The target was the LysR family transcriptional regulator substrate-binding protein from Lactobacillus amylovorus, possibly a single domain of it.

Target sequence: MNVLFTVASPLISKIILRMQEVLPNISLNIHQKNSFAKDLEQFDFIISTAKIPNFNSIPITTEELLIGAKKGILPNKDFIELKDLEKYIFVGLDKETELQQTIDQFLMAHKIKLNYQYQSDEPATVRQLIASGIGIGFIPAISWQDFETKNITKAHIYPEAPRRTIYLNSPHHNLTDTQRLFSNEIANVFLQERDATTKYLLI

Starting minibinder sequence: MSKEEIIDTVKEFYIFLHNLILDAKEITEFAISMSDNDDFFIKYIKSILKILKDIEKLIKAFKKFLKKAIKELEK

Computed backbone of the complex, before any changes:
């Protein structure tokens, strides 16, 4: 089974472990970049933030983007003001990544220009630079949930934050029993991660 | 509580409410996308989604009121 993750790559290991339990005999071929520049129909499933034309696309979750920073950089509160973001040095991904495109569309809609002094095409590098304290960055709340160190704070954005919808895309409109089970377990991983990140402040 | 602490608490509550309603909309939209075409059940779920969209509009209108109230408190 061929699966492409254009987003949410930190959840791949959790998805693989879940599939080992439910479908122990399935072979998985995981791609994180469409570096083959090929027909997307070669993949059984594509996890992305956009519906793919002529594909069966199912929304899995909507995900808030937070601000992540080394402890001590942000004000000591659970949020940062959108207007104050321009005061900070930012770490970001390449413009062509789906995550950065979501961020850039949000910034454009609010007429905000950030100082992206550091950029990388690797999400793991962006996370390391944020953890170093050299800059701050946008953190997907669900898919980057395991990006928690004793040194990192995550803040909501007042009055509004970027959000994205993660889709499970397939070129097949009629799934086999195996494909349907696989799609259900992917959705369950995202649901479990969302439940783990949701906090209600009323307690 | 200081005036600043009150303002921050109100902003945190707004973030909480808005995220809660957005999460409720997501669950409802997912239920719609997973439903077989049962006309009554789908109509019921779509009516819930419309109510959630109207609640979000109300929350955003409340934000505009809060912006004015905060501005008066900061004078």
């Amino acid at each position: 089974m061929n699966v492409l993750f254009t987003v949410a790559s930190p959840l791949i290991s959790k998805i693989i472990l879940r599939m080992q339990e439910v479908l122990p005999n399935i072979s998985l071929n995981i791609h994180q970049k469409n570096s083959f520049a090929k027909d997307l129909e070669q993949f059984d499933f594509i996890i992305s933030t956009a519906k793919i034309p002529n594909f069966n696309s199912i929304p899995i979750t909507t995900e808030e983007l937070l601000i992540g920073a080394k402890k001590g950089i942000l004000p000591n509160k659970d949020f940062i003001e959108l207007k104050d973001l321009e005061k900070y040095i930012f770490v970001g991904l390449d413009k062509e990544t789906e995550l950065q495109q979501t961020i850039d569309q949000f910034l454009m809609a609010h007429k905000i220009k950030l100082n992206y002094q550091y950029q990388s095409d690797e999400p793991a590098t962006v996370r390391q630079l944020i953890a170093s304290g050299i800059g701050i960055g946008f953190i997907p709340a669900i898919s980057w949930q395991d990006f928690e160190t004793k040194n990192i704070t995550k803040a909501h954005i007042y009055p509004e934050a970027p959000r994205r919808t993660i889709y499970l895309n397939s070129p097949h409109h009629n799934l086999t029993d195996t494909q349907r089970l696989f799609s259900n377990e992917i959705a369950n991983v995202f649901l479990q991660e969302r439940d783990a990140t949701t906090k209600y402040l009323l307690i | 509580m200081s005036k600043e602490e009150i303002i921050d608490t109100v902003k945190e509550f707004y973030i909480f409410l808005h995220n809660l309603i957005l999460d409720a909309k997501e669950i409802t939209e997912f239920a719609i996308s997973m439903s077989d075409n049962d006309d009554f059940f789908i109509k019921y779920i779509k009516s819930i989604l419309k109510i959630l969209k109207d609640i979000e509009k109300l929350i955003k209108a409340f934000k505009k009121f809060l912006k004015k109230a905060i501005k008066e408190l900061e004078k």

All structures and outcomes described here were computed rather than measured, and may not reflect real binding.

## Trial 1: position 12

The mutation p.Glu12Lys replaced a residue in the binder's first helix that lay against target Phe79, close to the like charge of target Asp78. Scoring placed its predicted binding level with that of the starting design, which remained the incumbent, or best design so far. The lysine kept the Phe79 contact and formed a salt bridge with Asp78. Exposed charges are screened by water, which may explain why turning repulsion into attraction achieved so little.

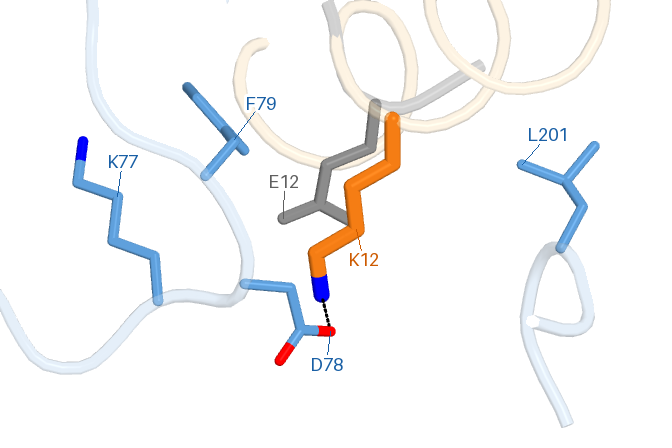
The p.Glu12Lys site, with the old side chain in gray, the new one in orange, and target Lys77, Asp78, Phe79 and Leu201 in blue. Each close-up shows one of several predicted models, with close polar atoms joined by dashes; only those that persist from model to model count as bonds in the text.

## Trial 2: positions 12, 26 and 34

This trial combined p.Glu12Arg, p.Glu26Asp and p.Met34Leu in the first helix. Binder Glu12 sat by target Asp78 and Phe79, and binder Met34 grazed target Ile58. Binder Glu26 touched target Thr61, hydrogen-bonded to the Thr62 backbone and paired with Arg194. No difference in complex formation was predicted, and the incumbent stood. The arginine paired with Asp78, the aspartate preserved the glutamate's interactions, and the leucine made no lasting contact. Binder Asp23 gained a hydrogen bond to target Tyr200 while binder Phe30 left target Pro59, so small effects may have cancelled.

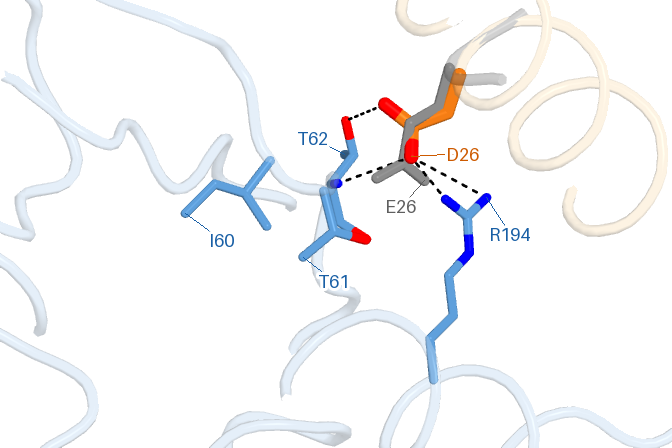
The p.Glu26Asp site with target Ile60, Thr61, Thr62 and Arg194.

## Trial 3: position 23

The mutation p.Asp23Asn neutralized a first-helix residue that formed a salt bridge with target Arg163. When it was modeled, the complex was essentially unaffected, and the change was not kept. The asparagine hydrogen-bonded to the same arginine, suggesting that a polar partner sufficed here without a full charge.

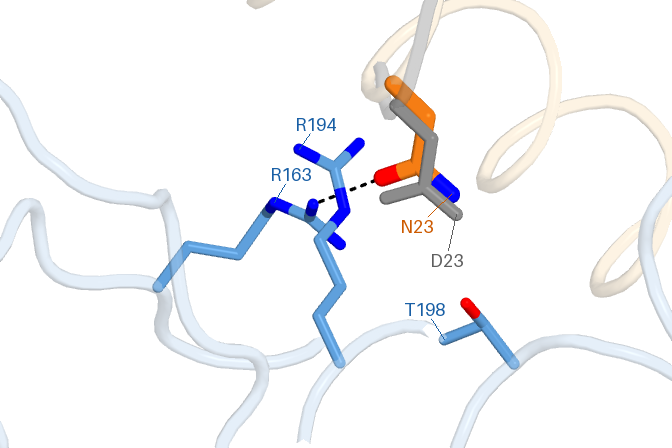
The p.Asp23Asn site with target Arg163, Arg194 and Thr198.

## Trial 4: position 11

Binder Lys11, in the first helix, rested against target Phe79 and Tyr158 and formed a salt bridge with Glu81. Scoring placed the mutation p.Lys11Phe below the incumbent in predicted binding, and it was discarded. The binder adopted a different pose, with the phenylalanine against target Asn184. Lysine probably suited the original site because its hydrocarbon stem could lie along aromatic rings while its charged tip reached the acid.

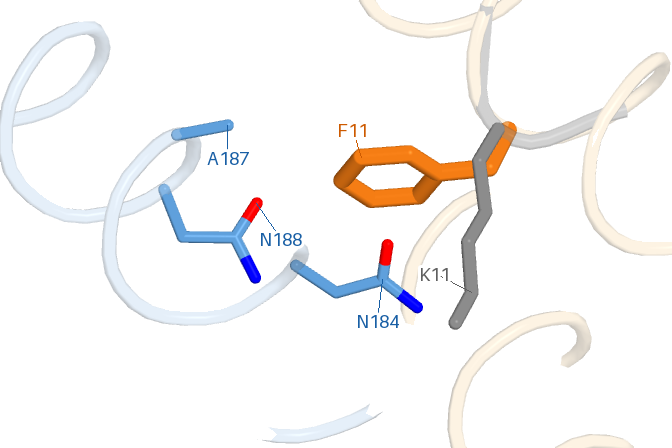
The p.Lys11Phe site, with the old binder laid onto the new pose, beside target Asn184, Ala187 and Asn188.

## Trial 5: positions 12, 16 and 58

Here p.Glu12Lys was joined by p.Phe16Asn and p.Leu58Gly. Binder Glu12 neighbored target Asp78 and Phe79, binder Phe16 lay against target Tyr200 and Leu201, and binder Leu58, in the second helix, had no persistent target contact. The predicted effect on complex formation was negligible, so none was adopted. The lysine paired with Asp78 and bonded to the target Leu202 backbone. The asparagine kept the ring's neighbors and bonded to the Leu201 backbone, while the glycine stayed clear of the target. Losing the salt bridge between binder Asp8 and target Lys77 may have offset these additions.

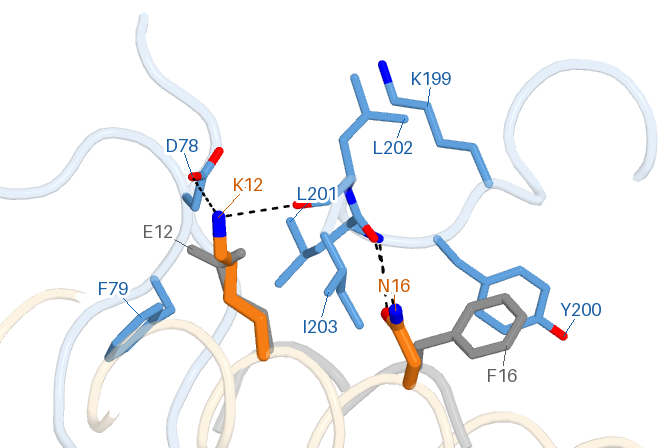
The p.Glu12Lys and p.Phe16Asn sites with target Asp78, Phe79 and Lys199 through Ile203.

## Trial 6: positions 11, 14 and 19

The mutations p.Lys11Ile, p.Tyr14Phe and p.Asn19His all fell in the first helix. Binder Lys11 touched target Phe79, Tyr158 and Glu81, binder Tyr14 touched target Tyr158, and binder Asn19 hydrogen-bonded to target Glu64 and Arg163. In the model, the complex was strongly destabilized, and the set was rejected. The isoleucine kept the aromatic contacts but could not pair with Glu81, and the phenylalanine lost hold of Tyr158. The histidine reached Glu64 and target His156 but not Arg163, which also lost its salt bridge to binder Asp23. These polar losses plausibly added up, although no single mutation could be blamed.

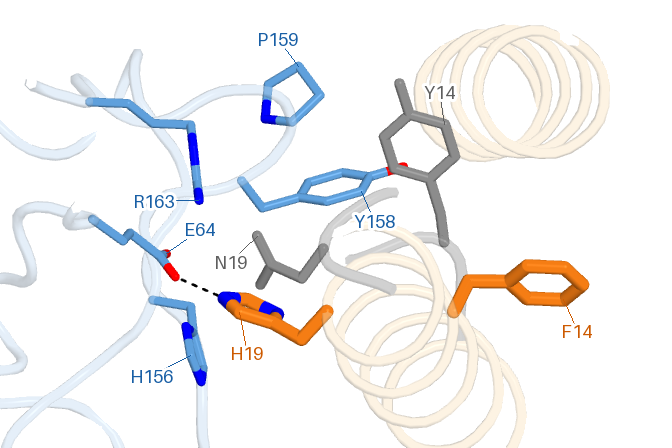
The p.Asn19His and p.Tyr14Phe sites with target Glu64, His156, Tyr158, Pro159 and Arg163.

## Trial 7: position 30

The mutation p.Phe30Asp replaced a first-helix ring that leaned on target Pro59. Scoring placed its predicted binding above the incumbent's, and it became the new incumbent. The aspartate still touched Pro59, but the pose shifted. Binder Asp8, Phe16 and Met34 settled against target Lys77, His156 and Ile58, respectively, while binder Lys63 left target Pro159. The aspartate's own contact did not explain the gain, which may have come from this repositioning.

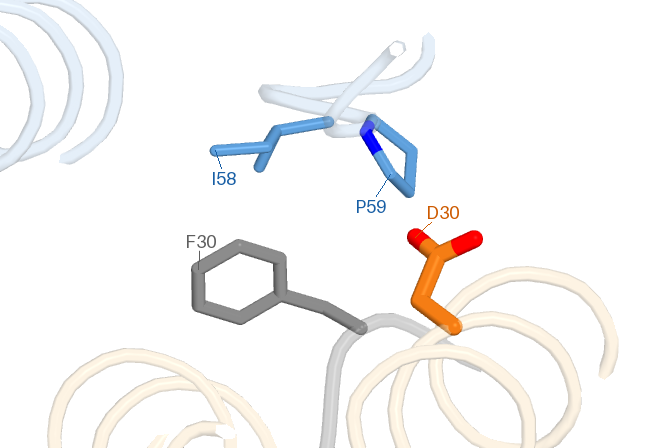
The p.Phe30Asp site with target Ile58 and Pro59.

## Trial 8: positions 16, 30 and 34

This trial combined p.Phe16Asn, the reversion p.Asp30Phe and p.Met34Glu. In the incumbent's first helix, Phe16 touched target His156, Tyr200 and Leu201, Asp30 touched target Pro59, and Met34 touched target Ile58 and Pro59. The predicted consequence for complex formation was a gain, and all three were carried forward. The asparagine retained only Leu201, and the glutamate kept the methionine's partners. The restored phenylalanine now spread across target Pro59, Thr61 and Thr165. This broader seat for the ring may have helped, but the contributions could not be separated. Aspartate at position 30 was evidently dispensable.

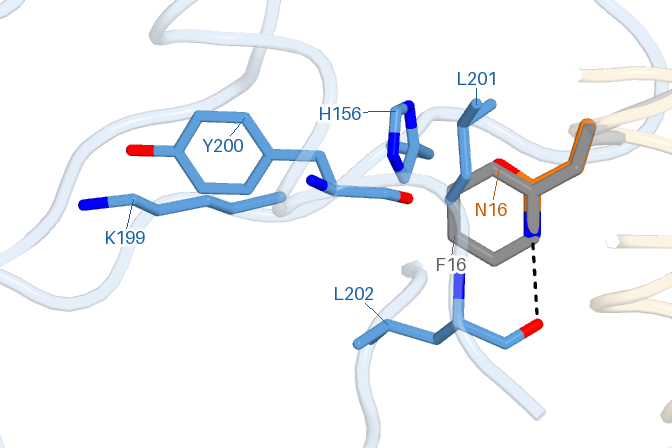
The p.Phe16Asn site with target His156, Lys199, Tyr200, Leu201 and Leu202.

## Trial 9: position 51

The mutation p.Ile51Thr altered a second-helix residue that only brushed target Arg194. When it was modeled, the complex was about as stable as before, and the incumbent was retained. The threonine hydrogen-bonded to Arg194, but at the interface rim such a bond may merely replace one with water.

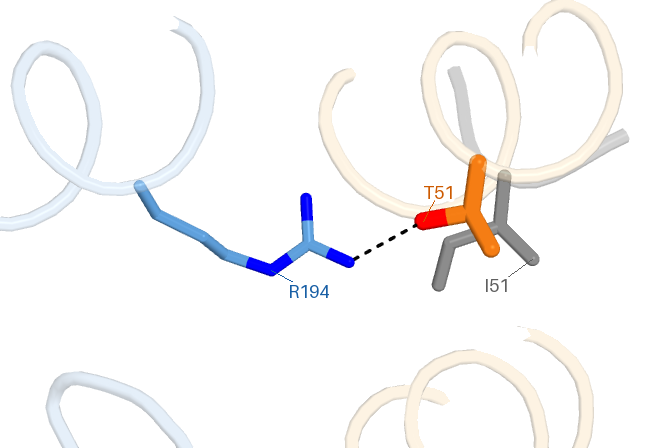
The p.Ile51Thr site with target Arg194.

## Trial 10: position 26

In the incumbent's first helix, Glu26 touched target Thr62 and now paired with target Arg163. Scoring put p.Glu26Leu level with the incumbent in predicted binding, and it was not adopted. The leucine kept the Thr62 contact without the salt bridge. The charge seemed expendable, perhaps because binder Asn19 and Asp23 also served Arg163.

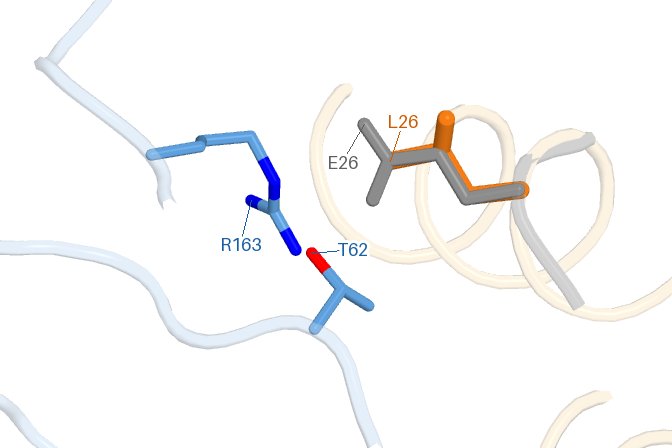
The p.Glu26Leu site with target Thr62 and Arg163.

## Trial 11: position 43

The mutation p.Lys43Tyr changed a second-helix residue that lay along target Asn184, Ala187 and Leu191 and hydrogen-bonded to Asn188. It made no appreciable difference to predicted complex formation and was set aside. The tyrosine kept Ala187 and Leu191 and bonded to the backbone of target Ile60. This looked like an even exchange between long side chains with polar tips.

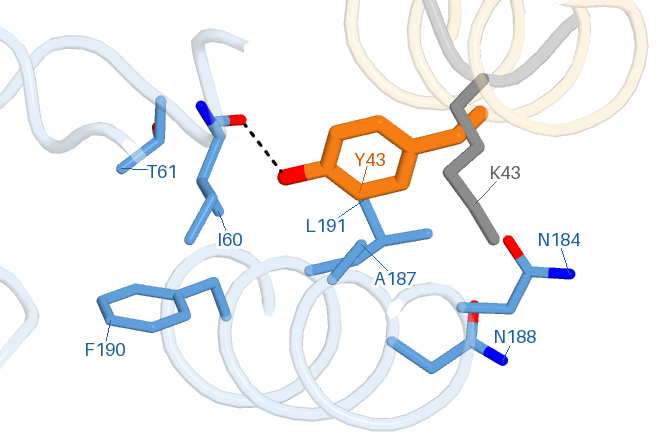
The p.Lys43Tyr site with target Ile60, Asn184, Ala187, Asn188 and Leu191.

## Trial 12: position 44

Binder Tyr44, in the second helix, hydrogen-bonded to the backbone of target Pro59. When p.Tyr44Leu was modeled, the complex was destabilized, so the tyrosine stayed. The shorter leucine, lacking a hydroxyl, made no sustained target contact, and binder Asp39 and Lys43 both lost touch with target Asn184. The tyrosine therefore probably helped hold this part of the helix against the target.

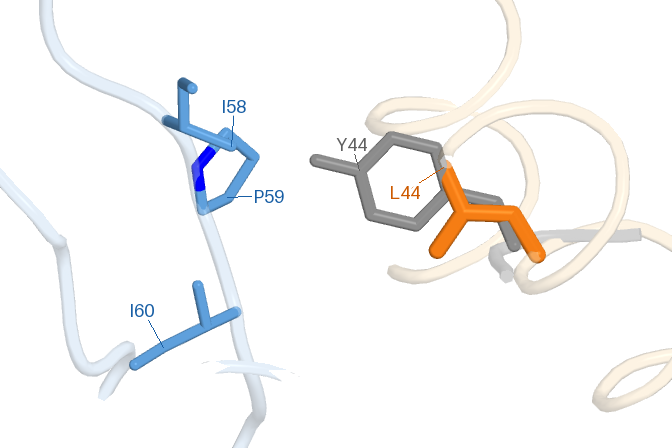
The p.Tyr44Leu site with target Ile58, Pro59 and Ile60.

## Trial 13: positions 16, 22 and 34

The mutations p.Asn16Ile, p.Leu22Asp and p.Glu34Val replaced first-helix residues that touched target Leu201, target Arg163, and target Ile58 and Pro59, respectively. Scoring placed the variant far below the incumbent in predicted binding, and it was dropped. The isoleucine moved to target Leu202, the aspartate scarcely reached Arg163 despite its opposite charge, and the valine only skimmed Ile58 and Pro59. Lost packing was one possible cause. Another was that all three new residues favor helices less than leucine or glutamate does.

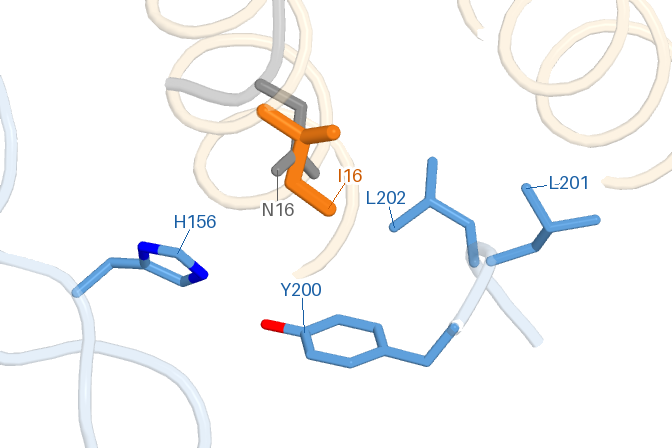
The p.Asn16Ile site with target His156, Tyr200, Leu201 and Leu202.

## Trial 14: position 18

The mutation p.His18Arg lengthened a first-helix side chain that made only glancing contact with target Pro159 and Glu160. Complex formation was predicted to be much the same, and the incumbent held. The arginine formed a salt bridge with Glu160, but ordering a flexible side chain beside a loop may have cost as much as the pairing returned.

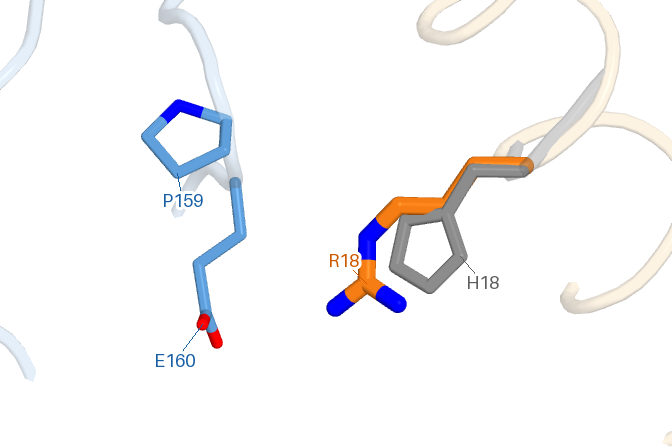
The p.His18Arg site with target Pro159 and Glu160.

## Trial 15: positions 11, 37 and 43

This trial combined p.Lys11Ile, p.Asn37Tyr and p.Lys43Tyr. Binder Lys11 engaged target Phe79, Glu81 and Tyr158, binder Asn37 grazed target Ile58 from the loop between the helices, and binder Lys43 lay along the target helix from Asn184 to Leu191. The modeled complex was greatly destabilized, and the mutations were rejected. The pose shifted, the Glu81 salt bridge vanished, neither tyrosine held a target contact, and binder Phe30 left target Thr61 and Thr165. Since p.Lys43Tyr alone had been tolerated, suspicion fell on the recurring loss of binder Lys11, although the loop mutation or the combination could also have been responsible.

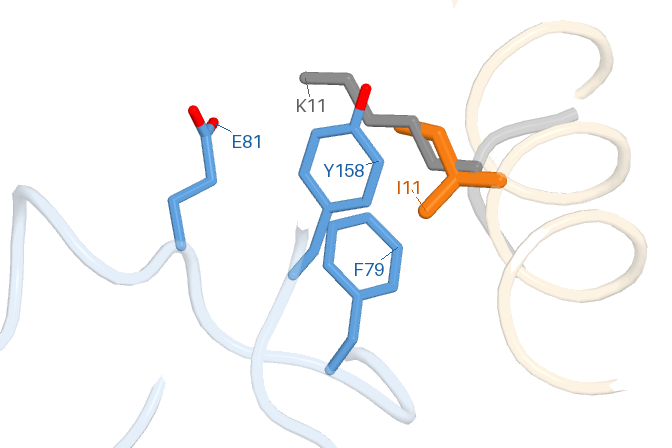
The p.Lys11Ile site with target Phe79, Glu81 and Tyr158.

## Trial 16: positions 15, 16 and 34

The mutations p.Ile15Tyr, p.Asn16Gln and p.Glu34Ala altered the first helix. Binder Ile15 nestled among target Phe79, His156 and Tyr158, binder Asn16 touched target Leu201, and binder Glu34 touched target Ile58 and Pro59. Scoring put predicted binding far below the incumbent's, and none was kept. The tyrosine left Phe79 and Tyr158, hydrogen-bonding instead to His156 and target Glu64. The glutamine added a bond to the target Tyr200 backbone, and the alanine lost contact with the target. The new bonds apparently could not repay the lost packing, though no mutation was tested alone.

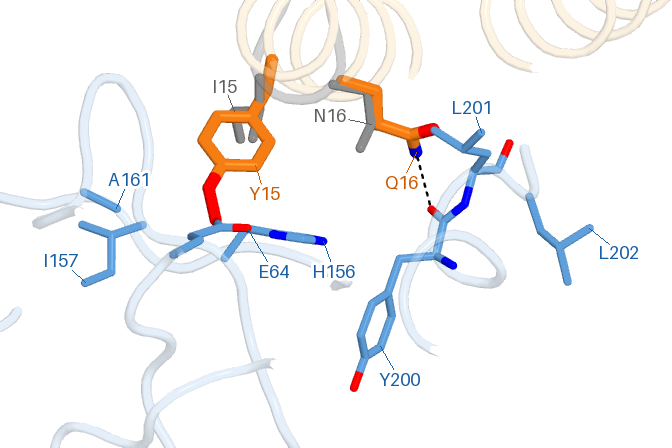
The p.Ile15Tyr and p.Asn16Gln sites with target Glu64, His156, Ile157, Tyr200 and Leu201.

## Trial 17: position 65

The mutation p.Phe65Ile replaced a second-helix residue in marginal contact with target Ile203. It had no clear consequence for predicted complex formation and was not retained. The isoleucine stayed off the target, suggesting that the ring's contact had contributed little.

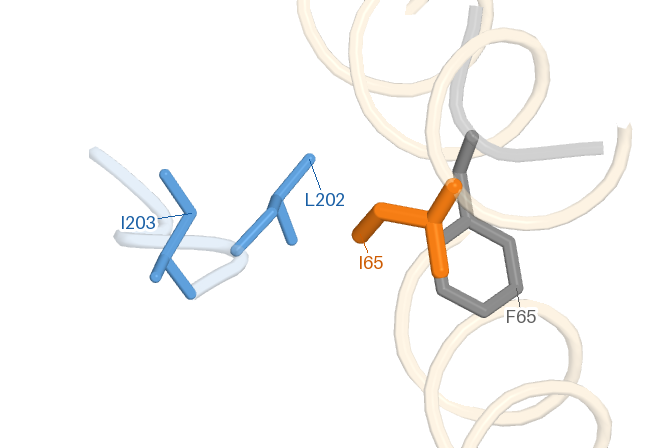
The p.Phe65Ile site with target Leu202 and Ile203.

## Trial 18: position 19

The mutation p.Asn19Ser shortened the first-helix residue that hydrogen-bonded to target Glu64 and Arg163. When it was modeled, the complex was essentially unaffected, and the incumbent remained. The serine kept only the Glu64 bond, so the Arg163 bond appeared dispensable. Its loss alone was thus unlikely to explain the outcome of trial 6.

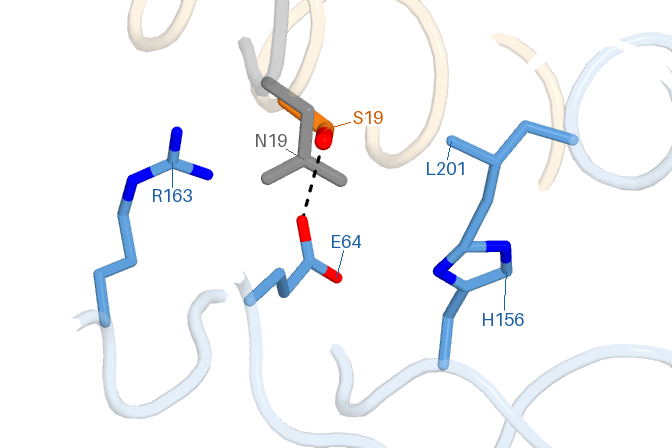
The p.Asn19Ser site with target Glu64, His156, Arg163 and Leu201.

## The resulting design

The best design overall came from trial 8. It differed from the start by p.Phe16Asn and p.Met34Glu, position 30 having returned to phenylalanine. Its predicted binding was far better than the starting design's, and its interface was modeled with confidence.

Final sequence: MSKEEIIDTVKEFYINLHNLILDAKEITEFAISESDNDDFFIKYIKSILKILKDIEKLIKAFKKFLKKAIKELEK

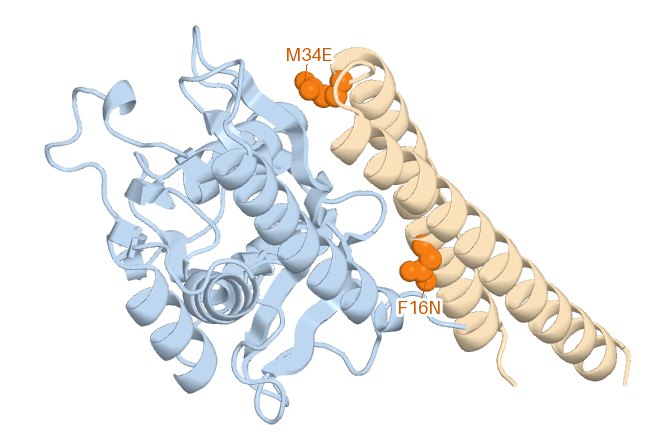
The whole final complex, with the target in pale blue, the binder in pale orange, and side chains that differ from the start as orange spheres.

## What the predictions favored

The predictions favored a first helix anchored at target Phe79 and Tyr158. Binder position 11 did best as lysine, combining nonpolar packing with a salt bridge to target Glu81, and every variant with a hydrophobic replacement fared worse. Binder Tyr14, Ile15 and Leu22 supplied further packing, the last against target Arg163, although these were changed only in combinations. Small polar residues suited binder positions 19 and 23, facing target Glu64 and Arg163, and asparagine served at position 16 beside target Leu201.

Around target Ile58 and Pro59, the best model placed phenylalanine at binder position 30 and a long side chain, glutamate, at 34. On the second helix, the predictions favored tyrosine at 44 for its bond to the Pro59 backbone, and accepted lysine or tyrosine at 43.

The changes to avoid were removing binder Lys11 or Tyr44 and, less certainly, enlarging position 15 or shortening positions 22 and 34. Extra salt bridges or hydrogen bonds from binder positions 12, 18 and 51 brought no predicted advantage.